Engineer: How can a nanobody grip an exposed strand edge where backbone groups need hydrogen bonds and hydrophobic side chains lie among charged ones? That is the problem at this site on the energy transducer TonB from Alphaproteobacteria.

The target sequence: AQQAAQASAPAAPTARRGAADGLDVSAPPGASRNYAAKVRSWLYAHKIYPRRARMRHEEGRVQVRFVIDRAGVLIEGVIIQGSGNGALDEEAAAMMRRASPFPKAPGDVPGERIEFVAPIEFILPV

The starting nanobody: QVQLVESGGGVVQTGDSLMLSCTVSGHTSSVDAVGWFRQTPRKQREFVAAIMWRLGTTIYGNSVKGRFTVSRDNAKNMVYLRMNSLKPEDTAVYFCAVIVNSPILTGNPEEYDYWGQGTQVTVSS

Co-folded model of the target and the binder:
């Protein structure tokens, strides 16, 4: 009776592919969340705090949306909300470029294009 | 390697509409995004709107949201800025600019590789 849970998510792959929910997708439990976490970690590993901003103690948050193909290649990166700081916004764009290619989409994640929304935070330790 | 020519500027009255065009030529296969910026004598260049060439995704500056619309016609290599409900504060030289070989849509002018010469828009009180 418990086996029914593994097949309960009718993640209509063709209907929702490329409409990525950022780090929260409605695909089968575990698979999309694991991939989203991997992609987010990959992106954040490419962040470089700009020296000009670090020296000036400038902090901020940049909201980005990006789309990758199944091979992890960046198709589109969008700064949907800048930080108000040009150096931080430049780095947000640069890190999306450097992170391409992202980890490849596993077979159980649907869609020709996968969309993510993520905050990129620039916070200095005390 | 990419050339940009703005057109459609002129003198209009408060409340009028105007459409600017940007003709993109040269090595157009490298173009990924096109943006519109404006410059007044008192202020730094201000971001107006931008569009992803292939996907059509758009972003807008806060001062123009709801009044301006950016669009493109890939077959004609043109990008348009439709400006509605114009105000004296919209008076500026309007520039189009492109990002090449980078699929990033942004309002940061430092990311734009090629710039047009600009077209004057003047909105009378």
């Amino acid at each position: 009776a418990q086996q029914a849970a593994q097949a309960s998510a009718p993640a209509a792959p063709t209907a929702r592919r490329g409409a990525a929910d950022g780090l929260d997708v409605s695909a089968p439990p575990g698979a999309s969340r694991n991939y989203a976490a991997k992609v987010r970690s990959w992106l954040y590993a490419h962040k470089i705090y700009p020296r000009r901003a670090r020296m000036r103690h400038e902090e901020g948050r940049v909201q980005v949306r990006f789309v990758i193909d199944r091979a992890g290649v960046l198709i589109e990166g969008v700064i949907i909300q800048g930080s108000g700081n040009g150096a931080l916004d430049e780095e947000a764009a640069a890190m999306m470029r450097r992170a391409s290619p992202f980890p490849k989409a596993p077979g159980d994640v649907p869609g020709e294009r996968i969309e993510f929304v993520a905050p990129i935070e620039f916070i200095l330790p005390v | 390697q990419v050339q940009l020519v703005e057109s459609g500027g002129g003198v209009v009255q408060t409340g009028d509409s105007l459409m600017l065009s940007c003709t993109v030529s040269g090595h157009t296969s490298s173009v990924d995004a096109v943006g519109w910026f404006r410059q007044t004598p008192r202020k730094q260049r201000e971001f107006v709107a931008a569009i992803m060439w292939r996907l059509g995704t758009t972003i807008y500056g806060n001062s123009v949201k709801g009044r301006f619309t950016v669009s493109r016609d890939n077959a004609k290599n043109m990008v348009y800025l439709r400006m509605n409900s114009l105000k004296p504060e919209d008076t500026a030289v309007y520039f189009c600019a492109v990002i090449v070989n980078s699929p990033i849509l942004t309002g940061n002018p430092e990311e734009y590789d090629y710039w047009g010469q600009g077209t004057q828009v003047t909105v009378s009180s």

Analyst: All structures and binding outcomes here are computational estimates, not measurements. Numbering is sequential along each chain, without an antibody scheme. The binder's CDR3 pairs with the backbone of target Gly77 and Ile79 and reaches the helix carrying Arg97, while CDR2 covers target Glu76.

Engineer: Binder Ile104 sits between strand and helix, against target Gly77, Ala93, Met96 and Arg97. What does Ile104Val do?

Analyst: The calculation strongly disfavors it, and no reliable complex emerges. In this setting, losing a methyl group may loosen the packing too much.

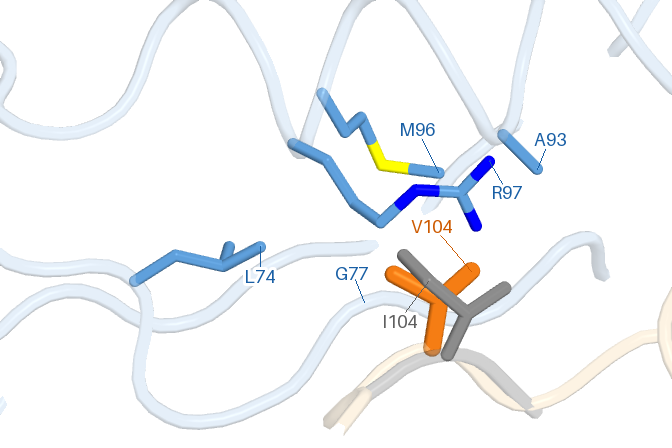
Ile104Val near target Gly77, Ala93, Met96 and Arg97, with the old side chain gray, the new one orange and target residues blue. Dashes in these pictures mark polar contacts in a single prediction; only those that persist from model to model count as bonds in the text.

Engineer: Binder Ser102 hydrogen-bonds to target Arg97. How about Ser102Trp?

Analyst: That is a far poorer predicted binder, with no dependable placement. Tryptophan removes the hydroxyl and probably crowds the helix.

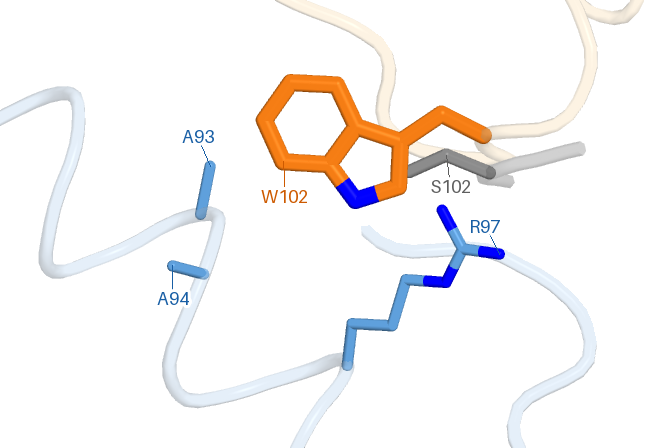
Ser102Trp beside target Ala93, Ala94 and Arg97.

Engineer: And Asn108Gly, where the asparagine only grazes target Gly86 and Glu90?

Analyst: It is heavily disfavored, and the binding mode becomes uncertain. Such light contacts hardly explain that; glycine may make CDR3 too flexible.

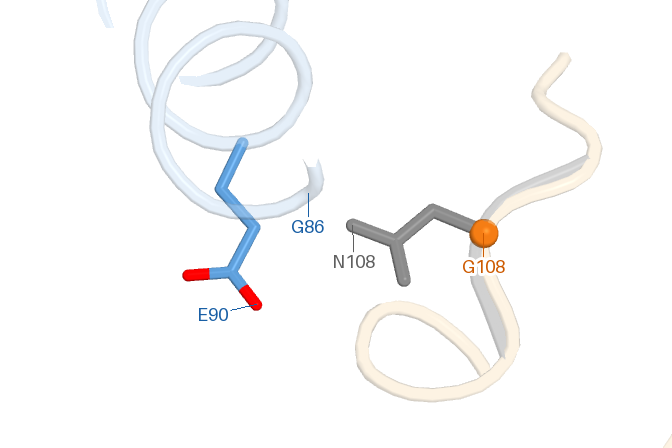
Asn108Gly laid onto the earlier pose, near target Gly86 and Glu90.

Engineer: What of Met52Val+Ile104Val+Glu111Gly? The methionine rests on target Glu76, the isoleucine lies between strand and helix, and the glutamate forms a salt bridge with target Arg97.

Analyst: Predicted binding is much poorer, without a convincing complex. Losing the salt bridge could contribute, but Ile104Val already does badly alone.

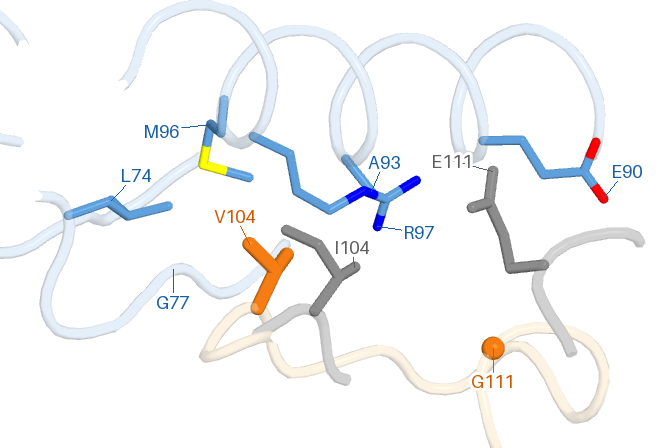
Ile104Val and Glu111Gly with target Gly77, Glu90, Met96 and Arg97.

Engineer: Binder Pro103 pairs its backbone with target Gly77. What happens with Pro103Ser?

Analyst: The calculation disfavors it sharply, so the starting sequence remains the working design. No clear pose forms. Serine can make the same backbone bond, which suggests that proline's nonpolar bulk or conformational restraint matters.

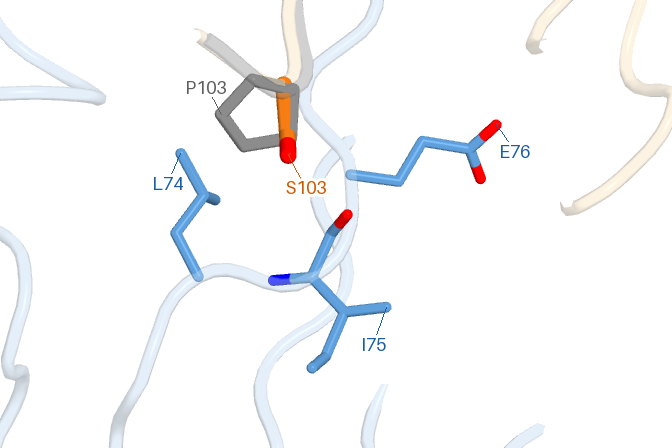
Pro103Ser laid onto the earlier pose, beside target Leu74, Ile75 and Glu76.

Engineer: Consider Met52Ser+Thr57Ser+Ile104Val. The methionine and threonine lean on target Glu76, the threonine also hydrogen-bonding to it, and the isoleucine meets strand and helix.

Analyst: This is strongly favored and becomes the working design. Both serines hydrogen-bond to target Glu76, Val104 keeps the isoleucine's partners, and binder Pro103 gains contact with target Arg97. Small hydroxyl donors plausibly suit a carboxylate better than nonpolar covering does. Neither serine is tested alone, but together they accommodate a valine that is costly without them.

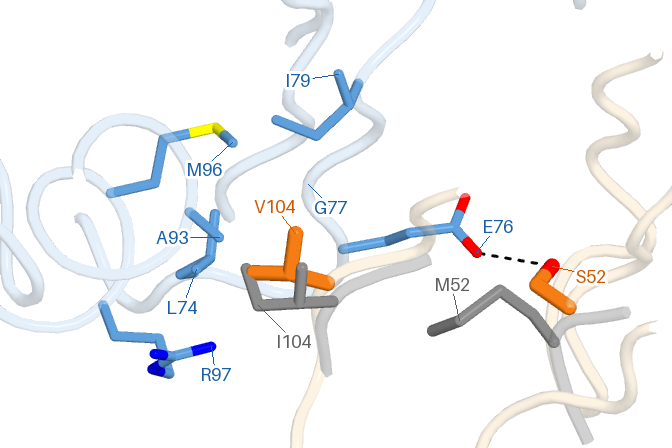
Ile104Val and Met52Ser with target Glu76, Gly77, Ala93, Met96 and Arg97.

Engineer: From there, what about Asp32Asn+Arg54Lys+Pro103Ile? The aspartate in CDR1 and arginine in CDR2 have no steady partners; the proline touches target Leu74 and Arg97 and bonds to Gly77.

Analyst: It is a better predicted binder, and all three changes carry forward. Ile103 keeps the Leu74 contact and backbone bond, but not the Arg97 contact. Asn32 has no lasting contact, and Lys54 approaches the similarly charged target Arg113. These contacts don't explain the gain.

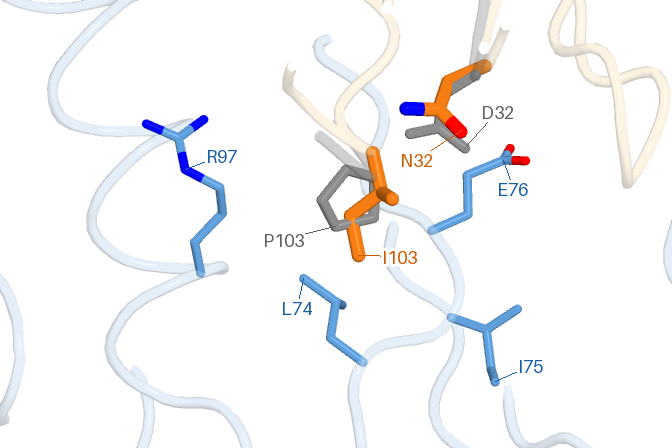
Pro103Ile and Asp32Asn, with target Leu74, Ile75, Glu76 and Arg97.

Engineer: The next step is Ser57Arg+Ile103Tyr+Leu105Gln. The serine bonds to target Glu76, while the isoleucine and leucine pair with the strand and touch target Leu74 and Val78, respectively.

Analyst: That combination is strongly disfavored, with no trustworthy pose. Arginine and tyrosine may be too large, and glutamine puts a polar group at a hydrophobic contact, but their effects can't be separated.

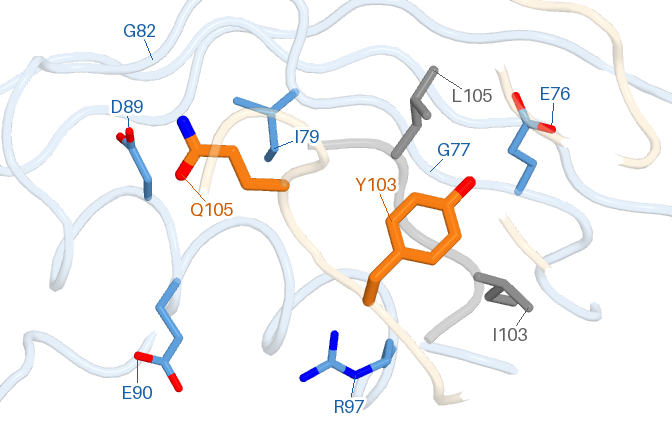
Ile103Tyr and Leu105Gln laid onto the earlier pose, with target Glu76, Gly77, Ile79 and Arg97.

Engineer: Binder Leu55 lies against target Val67 and Glu76. How does Leu55Phe fare?

Analyst: It is a poorer predicted binder, so leucine stays. The ring keeps target Glu76 and reaches Ile75 and Arg113, but leaves Val67. Leucine's shape probably fits that hydrophobic spot better.

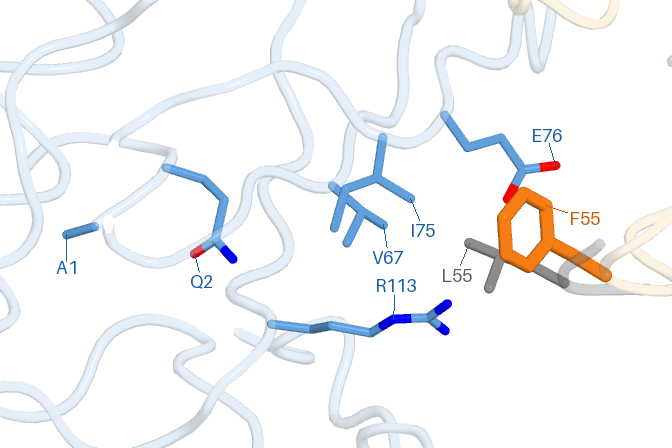
Leu55Phe among target Val67, Ile75, Glu76 and Arg113.

Engineer: And Ile59Val+Ser102Ile+Val104Thr? The isoleucine skims target Val78, Ile79 and Ile80, the serine bonds to target Arg97, and the valine nestles against target Gly77, Ile79, Ala93 and Met96.

Analyst: The calculation disfavors this by a wide margin and cannot place the binder reliably. Likely costs are the lost serine hydrogen bond and threonine's hydroxyl in a mostly nonpolar pocket.

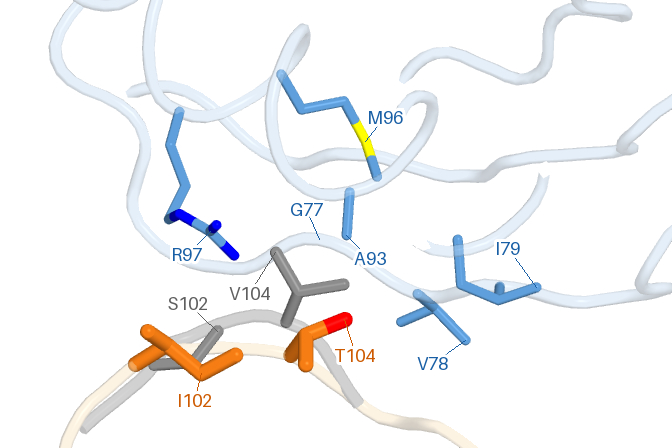
Val104Thr and Ser102Ile laid onto the earlier pose, near target Ile79, Ala93, Met96 and Arg97.

Engineer: Take Lys54Arg+Ile103Phe+Val104Thr. The lysine is near target Arg113, the isoleucine meets target Leu74 and Gly77, and the valine occupies that pocket.

Analyst: A far poorer predicted binder results, with no settled pose. Arginine is tolerated at 54 in earlier designs, so suspicion falls more on the aromatic ring or the threonine.

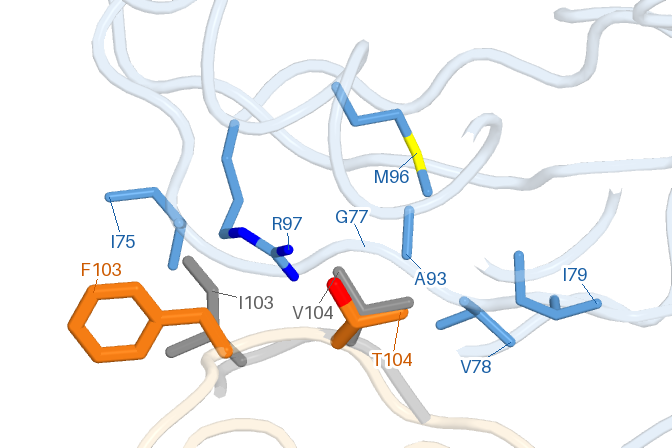
Val104Thr and Ile103Phe with target Ile75, Gly77, Ile79 and Met96.

Engineer: Binder Trp53, in CDR2, has no consistent target contact. What does Trp53Arg give?

Analyst: It is favored by the calculation and joins the working design. Arg53 has no steady partner either, but neighboring Lys54 now rests on target Ile75. The benefit may be indirect, through a shift in the loop.

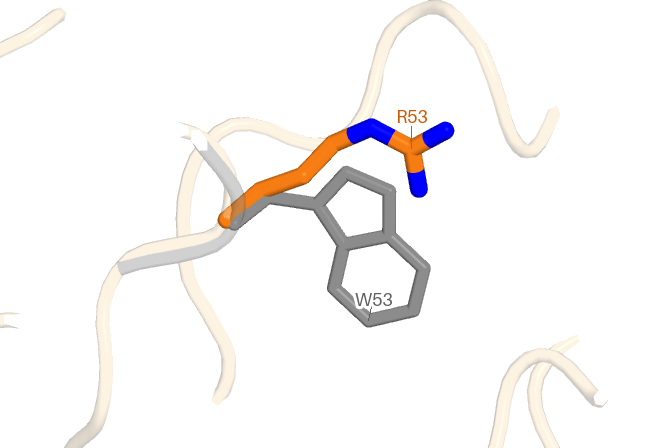
Trp53Arg, with no target residue close enough to be drawn.

Engineer: What about Ile103Val, given the isoleucine's contact with target Leu74 and backbone bond to Gly77?

Analyst: It is disfavored, and isoleucine stays. Valine keeps those interactions and adds target Ile75 and Glu76, but binder Thr106 loses target Ile79. The loop may settle differently, gaining locally at a cost farther along.

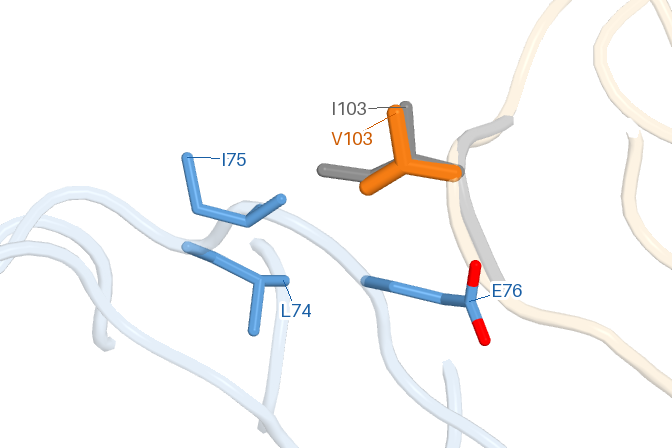
Ile103Val, with the old binder laid onto the new pose, beside target Leu74, Ile75 and Glu76.

Engineer: How does Lys54Met+Ser102Ala+Thr106Leu compare? The old residues engage target Ile75, Arg97 and Ile79, respectively.

Analyst: Predicted binding is far poorer, and the complex is ill defined. Alanine is unlikely to crowd anything, so the missing serine hydroxyl is a suspect, though either companion change could be responsible.

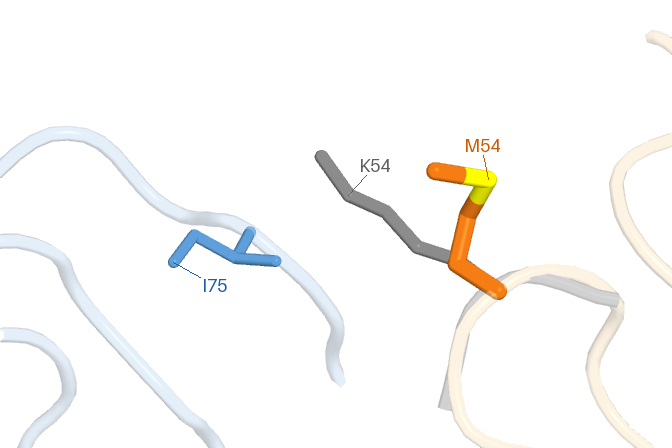
Lys54Met laid onto the earlier pose, next to target Ile75.

Engineer: And Ser52Tyr+Val104Thr+Thr106Glu? The serine bonds to target Glu76, the valine fills the pocket, and the threonine touches target Ile79.

Analyst: The calculation heavily disfavors it and finds no credible arrangement. Tyrosine may be too long to replace serine's bond, while the other changes bring polarity or charge to hydrophobic surfaces.

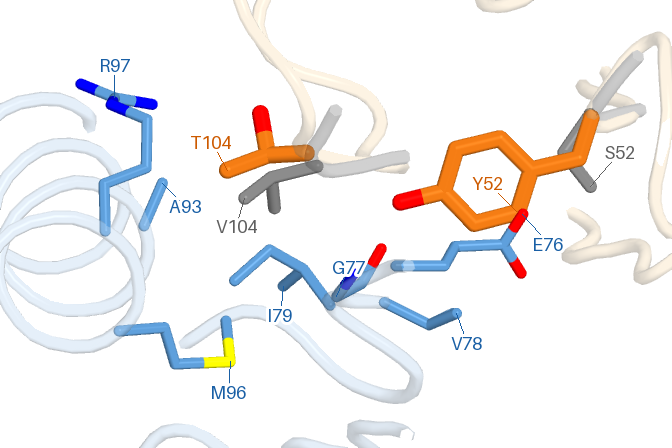
Val104Thr and Ser52Tyr laid onto the earlier pose, with target Glu76, Ile79, Ala93 and Met96.

Engineer: What comes of Leu55Arg+Ser57Asn+Ser102His? The leucine covers target Val67 and Glu76, and the serines bond to target Glu76 and Arg97, respectively.

Analyst: It is a much poorer predicted binder, with an uncertain pose. Arginine might be repelled by target Arg65 or Arg113, and larger replacements for the serines may spoil hydrogen-bond geometry. No single cause is isolated.

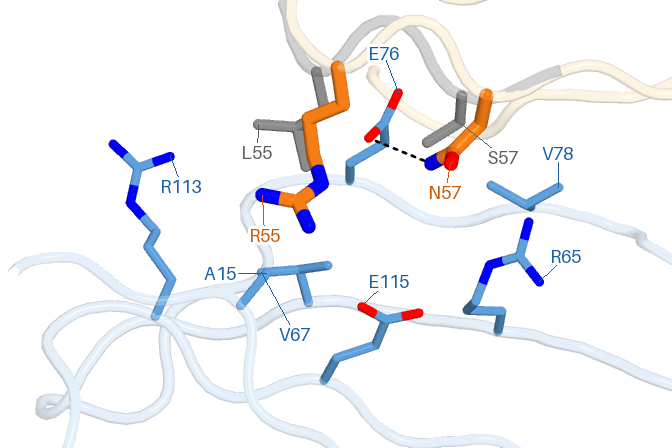
Leu55Arg and Ser57Asn near target Arg65, Val67, Glu76 and Arg113.

Engineer: Which design comes out best overall?

Analyst: The one carrying Asp32Asn+Met52Ser+Trp53Arg+Arg54Lys+Thr57Ser+Pro103Ile+Ile104Val. It is a far better predicted binder than the start, with a confidently modelled interface.

Its sequence: QVQLVESGGGVVQTGDSLMLSCTVSGHTSSVNAVGWFRQTPRKQREFVAAISRKLGSTIYGNSVKGRFTVSRDNAKNMVYLRMNSLKPEDTAVYFCAVIVNSIVLTGNPEEYDYWGQGTQVTVSS

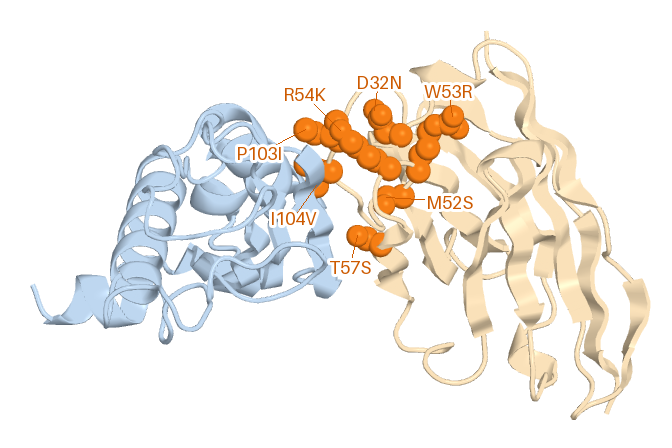
The whole final complex, with the target pale blue, the binder pale orange and side chains that differ from the start as orange spheres.

Engineer: So what does this target want from a binder?

Analyst: The predictions favor a CDR3 that pairs with the backbone of target Gly77 and Ile79 and presents aliphatic side chains: Ile103 on target Leu74, Val104 between strand and helix, and Leu105 on target Val78, with Thr106 against target Ile79. Valine at 104 is favored only alongside the CDR2 serines.

Around that core, they favor small polar groups facing charges: binder Ser52 and Ser57 at target Glu76, Ser102 at target Arg97, and Asn108 at target Glu90. Binder Lys54, Leu55 and Ile59 add packing on target Ile75, Val67 and Ile80, respectively. Binder Glu110 and Glu111 end up near target Glu90, a possible repulsion left unresolved.

On the binder, single changes argue against tryptophan at 102, serine or valine at 103, phenylalanine at 55 and glycine at 108. Aromatics at 103, polar residues at 104 or 105, and other replacements for Ser102 also look unfavorable, though that evidence comes only from combined changes.